# A nanobody against a bacterial EF-Tu-like domain

Let's begin with a histidine. It sits in a loop of our target, a bacterial translation elongation factor EFTu-like domain-containing protein, with a glutamate on either side. Its ring offers a surface to lean on in a strongly charged neighborhood.

Here is the target: MPNEETQPPEEEKLIGEITHYFSNIEVAVIELSGALKVGDSIRIVGGVETDFTQTVESMEIEHEKVKEAKAGDSVGLKVSQKIREGYKVYKV

And here is the starting nanobody: QVQLQESGGGLVQAGGSLRLSCAASGTIDIINYMGWYRQAPGKEREFVAAIYDDGYKMYADSVKGRFTISRDNAKNTVYLQMNSLKPEDTAVYYCAVDLEYYFFFGGELYWGQGTQVTVSS

A model of the two together, with the target as the first chain:
Amino acid sequence: MPNEETQPPEEEKLIGEITHYFSNIEVAVIELSGALKVGDSIRIVGGVETDFTQTVESMEIEHEKVKEAKAGDSVGLKVSQKIREGYKVYKV
Amino acid sequence: QVQLQESGGGLVQAGGSLRLSCAASGTIDIINYMGWYRQAPGKEREFVAAIYDDGYKMYADSVKGRFTISRDNAKNTVYLQMNSLKPEDTAVYYCAVDLEYYFFFGGELYWGQGTQVTVSS
């Protein structure tokens, strides 16, 4: 709860959108509109009730592991909850 | 194990078309991922296109609009229709499959021996 006394995130930057979900392996494909690195925290929001935060443990672009990705990339990464295409991804 | 047999390569003039096939055989249940990669002389192997068992498709930017990937799950066969071929498409084309896991989780890719595609100007 750090309000005026501390600097909580006032707003989170939109960095992508879910374009596919492999439910059998719990991997989301995210088309990025902003930068993302392994170790970042992301918030995934969509539908009526989906809103959760997780750490990016690893990412892949075109069958290769990467440590960082930029706007325009499509990345695959494991997600902790079921999600759907069109959900928004924010960097926390 | 799995064996992969590519076919359909050859020599073609620029602007022409080729259709590559890759049939997977052996003791296999489900193939989650089937893909095409290519390697030109002096270059690293690069991704071309892939298709998952749910029909999700990916293409490298360099081939979008010209190449079409498809699969026949009953035959465990993946196809690459290559139209509007350019000399820079000249490469050995390799088929690859992931049998159990999406590659991201440490799954193994199984590779074919490759088929030569040569596009003359």

Numbering runs sequentially along each chain, rather than by an antibody scheme. Every structure and binding outcome we discuss is computed, and none is measured.

Our histidine is target H63, touched at the outset by binder Y33, F103 and L109. The site also has a largely hydrophobic patch, formed by target F22, V27 and V29 on strands and I25 in a loop, where aromatic residues from the binder's CDR2 and CDR3 rest.

Each step makes substitutions in the template, the best design so far, and is compared with it.

## Y52S/F105T

If Y52S/F105T is engineered into this binder, the target is predicted to find it a looser partner. In the template, Y52 of CDR2 lies against target F22, and F105 of CDR3 against target I25 and K78. The variant has no reliable pose, so we cannot read its contacts. Small polar side chains plausibly leave those surfaces uncovered.

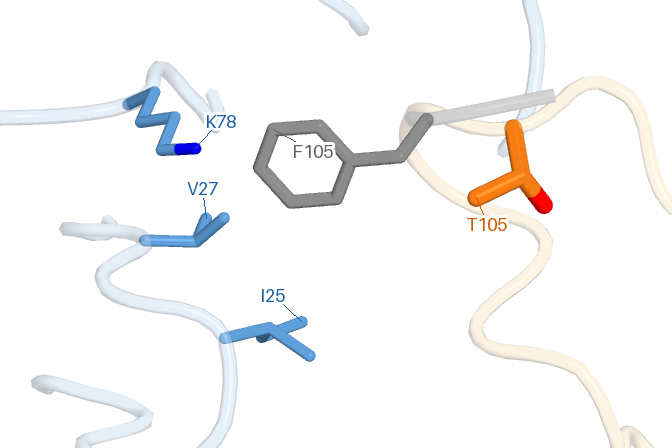
F105T near target I25, V27 and K78, with the old side chain gray, the new one orange and target residues blue. Dashes in these pictures mark polar contacts in a single prediction; only those that persist from model to model count as bonds in the text.

## Y52N/Y56R

The predicted outcome for Y52N/Y56R, against the template, is a loss. These CDR2 tyrosines both touch target F22, and Y56 also reaches target H20 and V29. The model cannot place the variant with confidence. An amide and a charge may be poor replacements for rings on this patch.

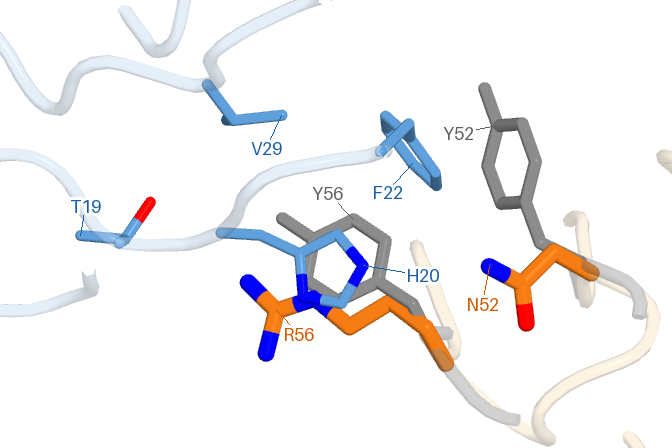
Y52N/Y56R laid onto the template's pose, near target H20, F22 and V29.

## D98A/Y101M

After D98A/Y101M, the binder is expected to hold the target more tightly than the template does. Neither original CDR3 residue makes a steady contact. Now A98 touches target H63, while M101 lies across target F22 and I25. The backbones of binder E100 and M101 hydrogen-bond to H63, and binder Y102 picks up target F22 and E60.

Perhaps removing a negative charge eases the approach to an acidic loop, while flexible methionine fits the hydrophobic patch. We cannot divide the credit, and both substitutions enter the template.

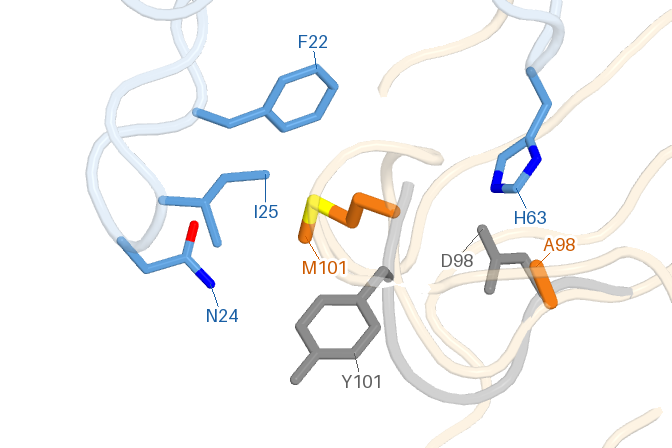
D98A/Y101M near target F22, I25 and H63, with the old binder laid onto the new pose.

## Y33M/L109I

Per the model, predicted binding after Y33M/L109I moves downward. Y33 in CDR1 and L109 in CDR3 both lean on target H63. Methionine keeps that contact, but isoleucine only grazes the histidine, and the pose shifts. Binder Y52 now reaches H63, while A98 loses it, as do the backbone hydrogen bonds from E100 and M101. The fit around this histidine seems sensitive to shape.

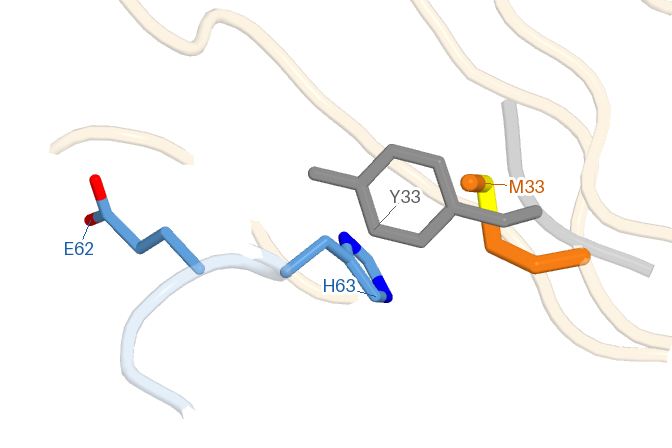
Y33M beside target E62 and H63.

## Y33S/Y56K/F103N

Given Y33S/Y56K/F103N, the binder is expected to bind much worse. We remove the ring at 33 from target H63, the ring at 56 from target H20 and V29, and the CDR3 ring at 103 from target M59, E60, E64 and K65. No dependable pose emerges. The combined loss of packing is a reasonable explanation, though we cannot single out a position.

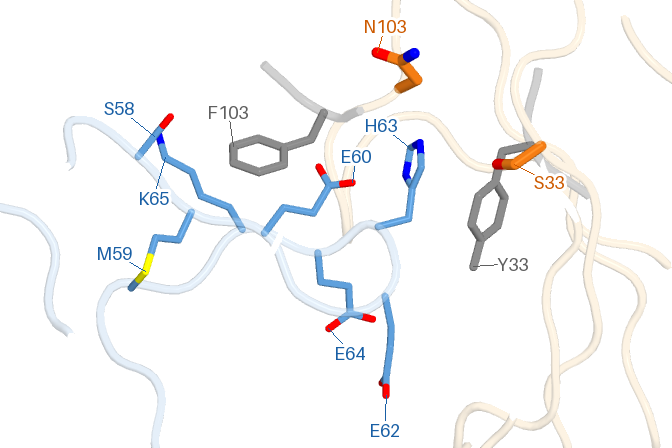
Y33S and F103N laid onto the template's pose, near target E60, H63, E64 and K65.

## D29G/M101Y/F103G

The modeled complex suggests that D29G/M101Y/F103G loosens binding. Binder D29, in CDR1, has no steady contact to lose. But M101 covers target F22 and I25, and F103 runs along the target's acidic loop. The variant's placement is uncertain. Glycine at 103 may both remove packing and make CDR3 floppier.

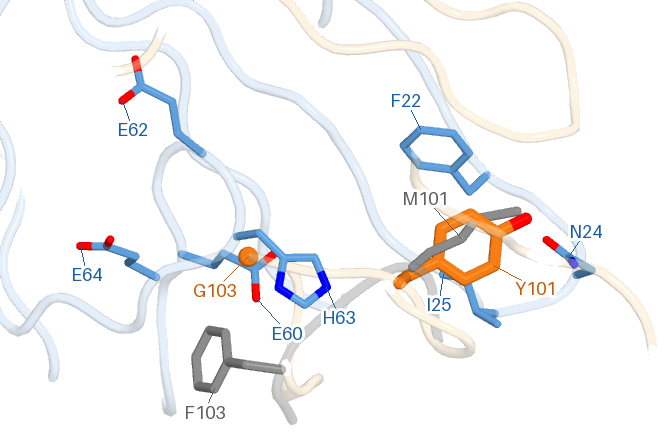
M101Y and F103G laid onto the template's pose, near target F22, I25, E60 and E64.

## Y102T/F104T/F105L

With Y102T/F104T/F105L, the target is predicted to find the binder a looser partner. In the template, these CDR3 rings share the hydrophobic patch: Y102 touches target F22, V27, E60 and G76, F104 touches target V27, S58, G76 and L77, and F105 touches target I25. The model settles on no trustworthy arrangement. Shrinking them all together probably sacrifices too much coverage.

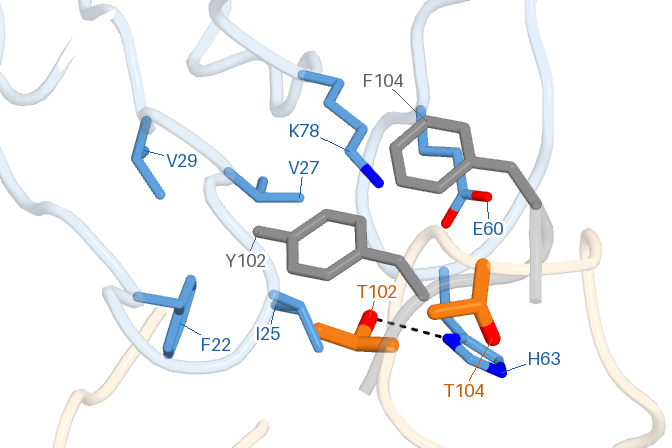
Y102T and F104T near target F22, V27, E60 and K78.

## Y52Q/Y56F

The computed outcome for Y52Q/Y56F is a large loss, and the pose is unresolved. Glutamine replaces the ring against target F22, while phenylalanine keeps a ring where Y56 meets target H20 and V29. I would suspect position 52, given the earlier polar replacements, but the missing hydroxyl at 56 could matter too.

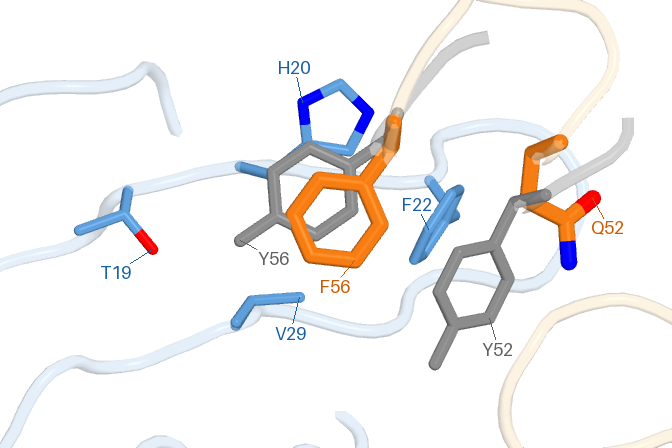
Y52Q/Y56F near target H20, F22 and V29.

## Y52T/Y102F/F105G

After Y52T/Y102F/F105G, the binder is expected to hold on more loosely. These substitutions take away the ring facing target F22 at 52 and the one facing target I25 at 105. Position 102, whose contacts include target E60, loses only a hydroxyl. Without a credible pose, lost hydrophobic contact is an inference, and Y102F cannot be judged separately.

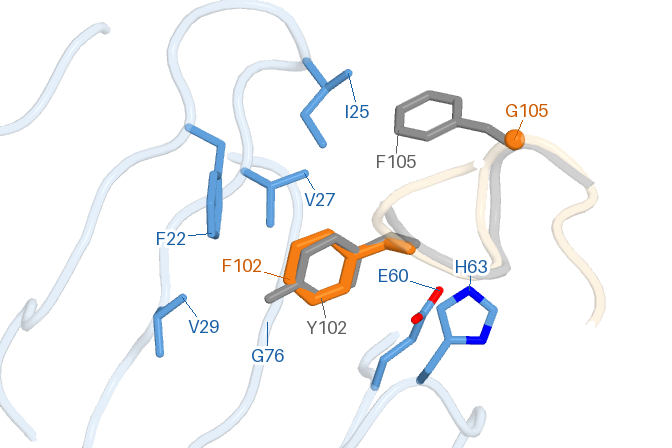
Y102F and F105G near target F22, I25, V27 and E60.

## L99E/F103R

Per the model, predicted binding after L99E/F103R moves sharply upward. Position 99 in CDR3 has no steady target contact before or after. At 103, arginine keeps phenylalanine's backbone hydrogen bond to target E60 and its contact with target K65. It gives up target M59, but lies against target H63 and forms a salt bridge with target E64.

A long side chain with a positive tip suits a glutamate-rich loop, so arginine is the likelier contributor, although it is not tested alone. We carry both forward.

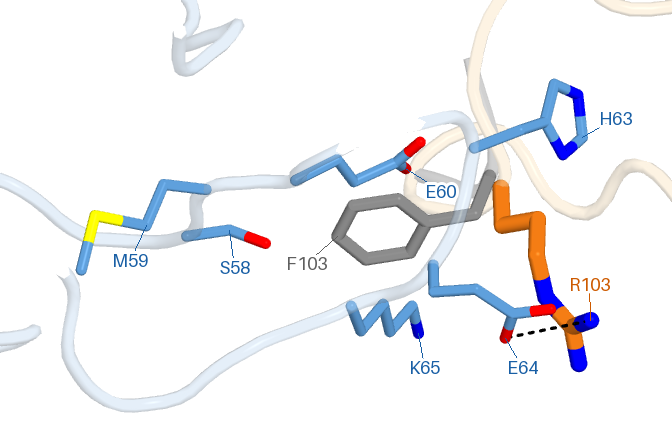
F103R near target E60, H63, E64 and K65.

## I30S/Y52F/M58R

If the binder is given I30S/Y52F/M58R, it is predicted to bind better. Position 30 in CDR1 has no steady contact either way. F52 stays against target F22, so that contact needs no hydroxyl. In CDR2, M58 only brushes target S74, whereas R58 hydrogen-bonds to it and makes a salt bridge with target E62.

Binder F104 loses touch with target S58, but the new charge pairing may outweigh that. All three substitutions join the template.

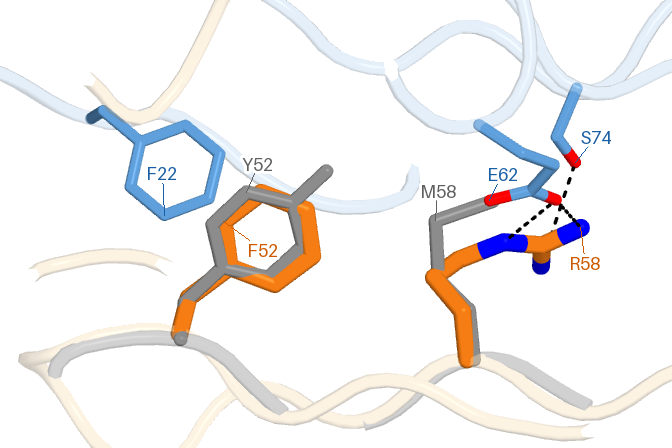
Y52F and M58R near target F22, E62 and S74.

## Y33Q/G107N

The modeled complex suggests that Y33Q/G107N greatly loosens binding. In the template, Y33 rests on target H63, and G107 of CDR3 just skims it. The variant finds no convincing pose. Glutamine lacks tyrosine's flat face, and asparagine might crowd the histidine or restrict the binder's loop. Either could contribute.

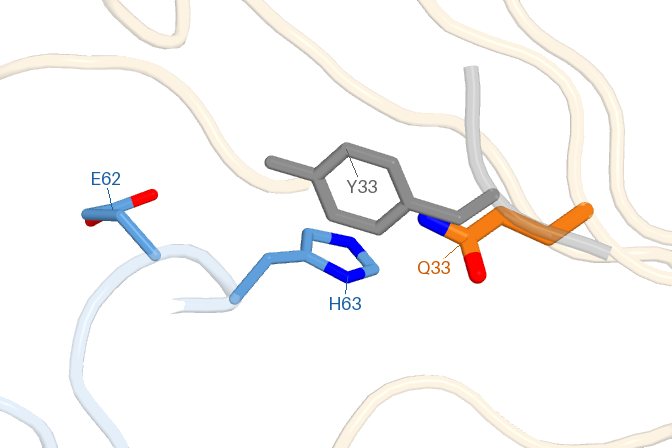
Y33Q beside target E62 and H63.

## F52Y/M101Y/R103L

Engineer in F52Y/M101Y/R103L, and the target is predicted to find a far looser partner. Y52 still meets target F22. Y101 keeps target F22 and I25, and even makes a backbone hydrogen bond to target H63. L103 retains the backbone bond to target E60 and still touches H63, but loses arginine's hydrogen bond to the H63 backbone. With so much packing preserved, suspicion falls on that missing bond and the missing charge.

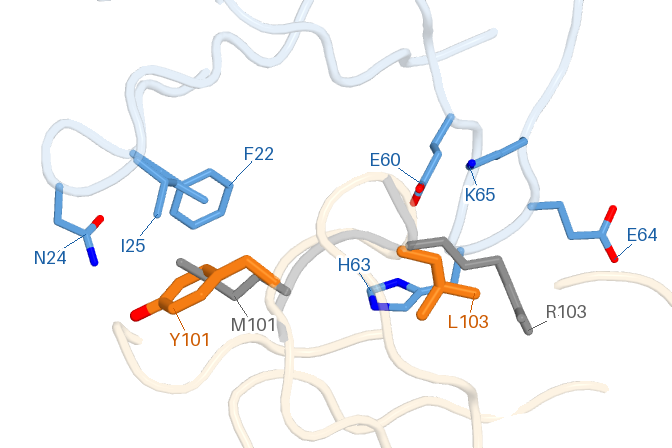
M101Y and R103L near target F22, I25, E60 and H63.

## F52Y/E100D/R103L

The predicted outcome for F52Y/E100D/R103L is a large loss. Y52 again keeps target F22. In CDR3, E100 has a backbone hydrogen bond to target H63, whereas D100 hardly reaches it. L103 touches target E60 and H63 but makes neither of arginine's hydrogen bonds. This fits a need for polar anchoring along the loop, though R103L is accompanied by F52Y in both steps and is never isolated.

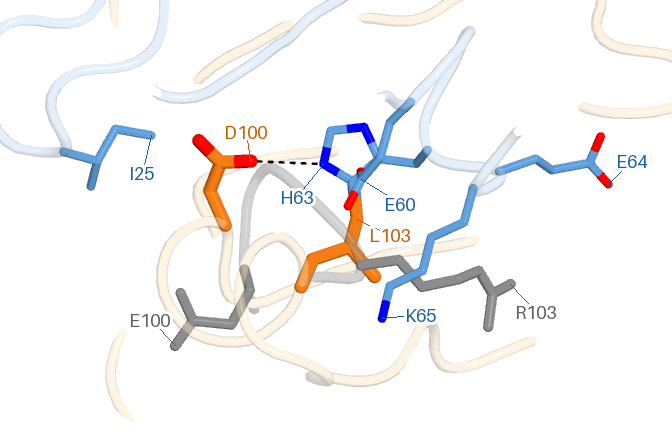
E100D and R103L near target E60, H63 and E64.

## D53S/F104L

After D53S/F104L, the binder is computed to hold on more tightly. Position 53 in CDR2 has no steady contact as either residue. L104 keeps the backbone hydrogen bond to target E60, but trades phenylalanine's packing on target V27 and E60 for contact with target K78.

Leucine may suit the hydrocarbon stem of that lysine, and dropping an aspartate may reduce repulsion from an acidic target. The contacts don't settle it. Both substitutions go into the template.

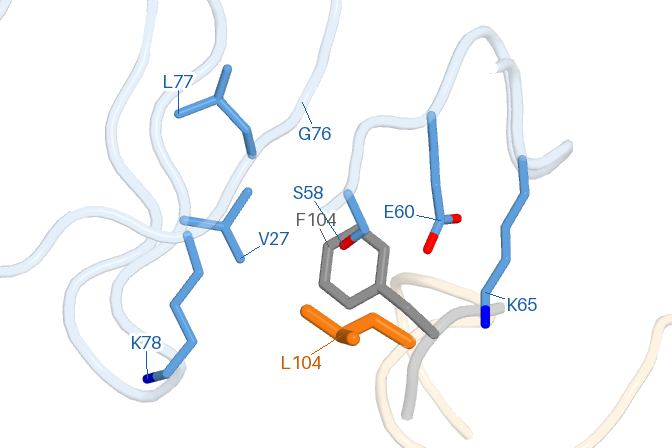
F104L near target V27, E60 and K78.

## F52I/R103Y

Per the model, predicted binding after F52I/R103Y moves steeply downward. Isoleucine replaces the ring against target F22. Tyrosine replaces the arginine that hydrogen-bonds to the backbone of target H63 and lies along target K65. The resulting pose is too uncertain to interpret, but it seems that hydrophobicity at 52 and bulk at 103 are not enough together.

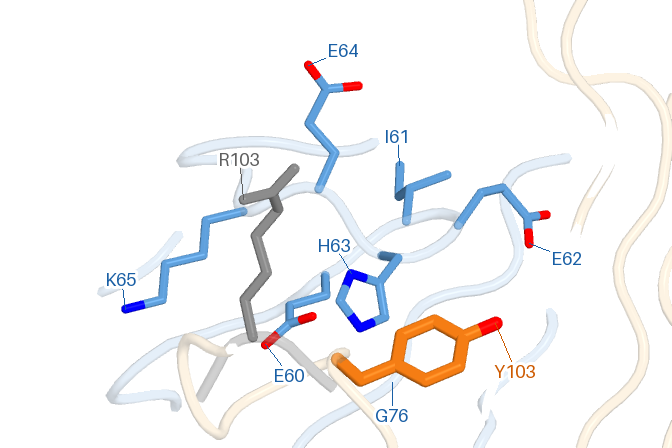
R103Y laid onto the template's pose, near target E60, H63, E64 and K65.

## Y33L/F52W

Given Y33L/F52W, the binder is expected to bind far worse. L33 still touches target H63, and W52 still touches target F22. Elsewhere, binder R58 hydrogen-bonds to target S74, M101 reaches target N24, and R103 bridges to target E64. But binder Y102, R103 and L104 lose target I25, K65 and K78, respectively.

Those trades don't clearly explain so large a drop. A smaller residue at 33 and a larger ring at 52 may disturb the fit.

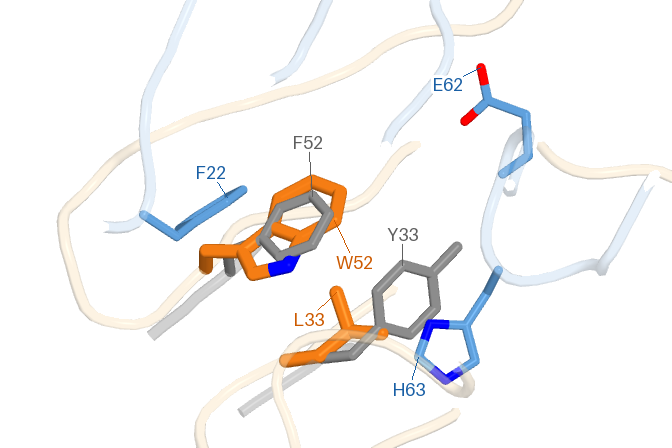
Y33L/F52W near target F22, E62 and H63.

## L104N/L109V

The modeled complex suggests that L104N/L109V substantially loosens binding. N104 leaves target K78 for target S58 and K65, keeping its backbone bond to target E60 and adding hydrogen bonds to E60 and the backbone of target M59. V109 scarcely reaches target H63, where leucine sits snugly. Binder Y102 gains hydrogen bonds to target S58 and G76 but abandons target F22 and I25.

Notice that extra hydrogen bonds do not rescue the prediction. They may merely replace bonds to water, while hydrophobic packing is lost.

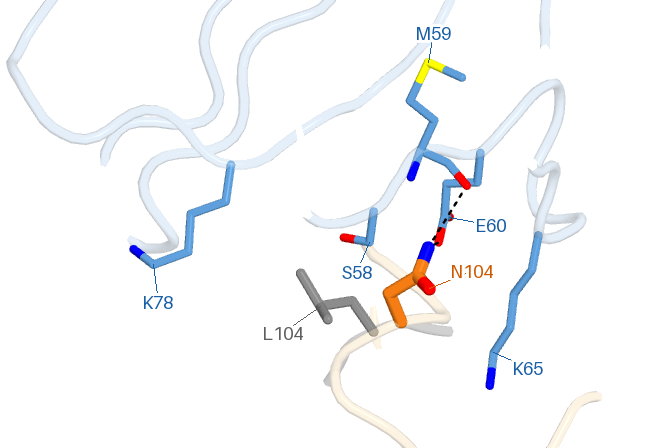
L104N near target S58, M59, E60, K65 and K78.

## What this target wants

The best design overall is the template that D53S/F104L produces. It carries I30S/Y52F/D53S/M58R/D98A/L99E/Y101M/F103R/F104L, has a confidently modeled interface, and is predicted to bind far better than the start.

Here is its sequence: QVQLQESGGGLVQAGGSLRLSCAASGTIDSINYMGWYRQAPGKEREFVAAIFSDGYKRYADSVKGRFTISRDNAKNTVYLQMNSLKPEDTAVYYCAVAEEMYRLFGGELYWGQGTQVTVSS

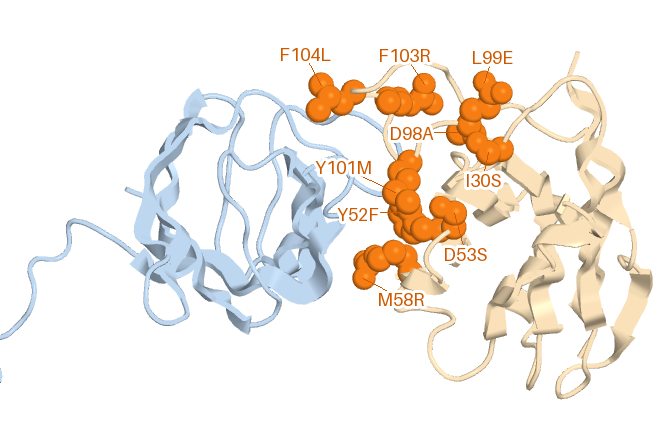
The whole final complex, with the target pale blue, the binder pale orange and side chains that differ from the start as orange spheres.

Around target H63, the predictions favor close packing from binder Y33, A98 and L109, with a backbone hydrogen bond from E100. Along the surrounding acidic loop, they favor arginines: binder R58 pairs with target E62, and R103 hydrogen-bonds to the backbone of target H63. Its salt bridge to target E64 appears in only some models and is absent from the final one. The binder backbone at 103 and 104 holds target E60, while framework Y37 and F47 meet target E62.

Over target F22, I25, V27 and V29, they favor broad hydrophobic coverage: rings at binder 52, 56, 102 and 105, and methionine at 101. Leucine at 104 rests on target K78, and binder D54 hydrogen-bonds to target H20.

Every step changes several positions, so these preferences are inferences. Still, the predictions argue against replacing Y33, shrinking or enlarging the ring at 52, putting β-branched residues at 109, removing the charge at 103, or trading hydrophobic coverage for polar contacts.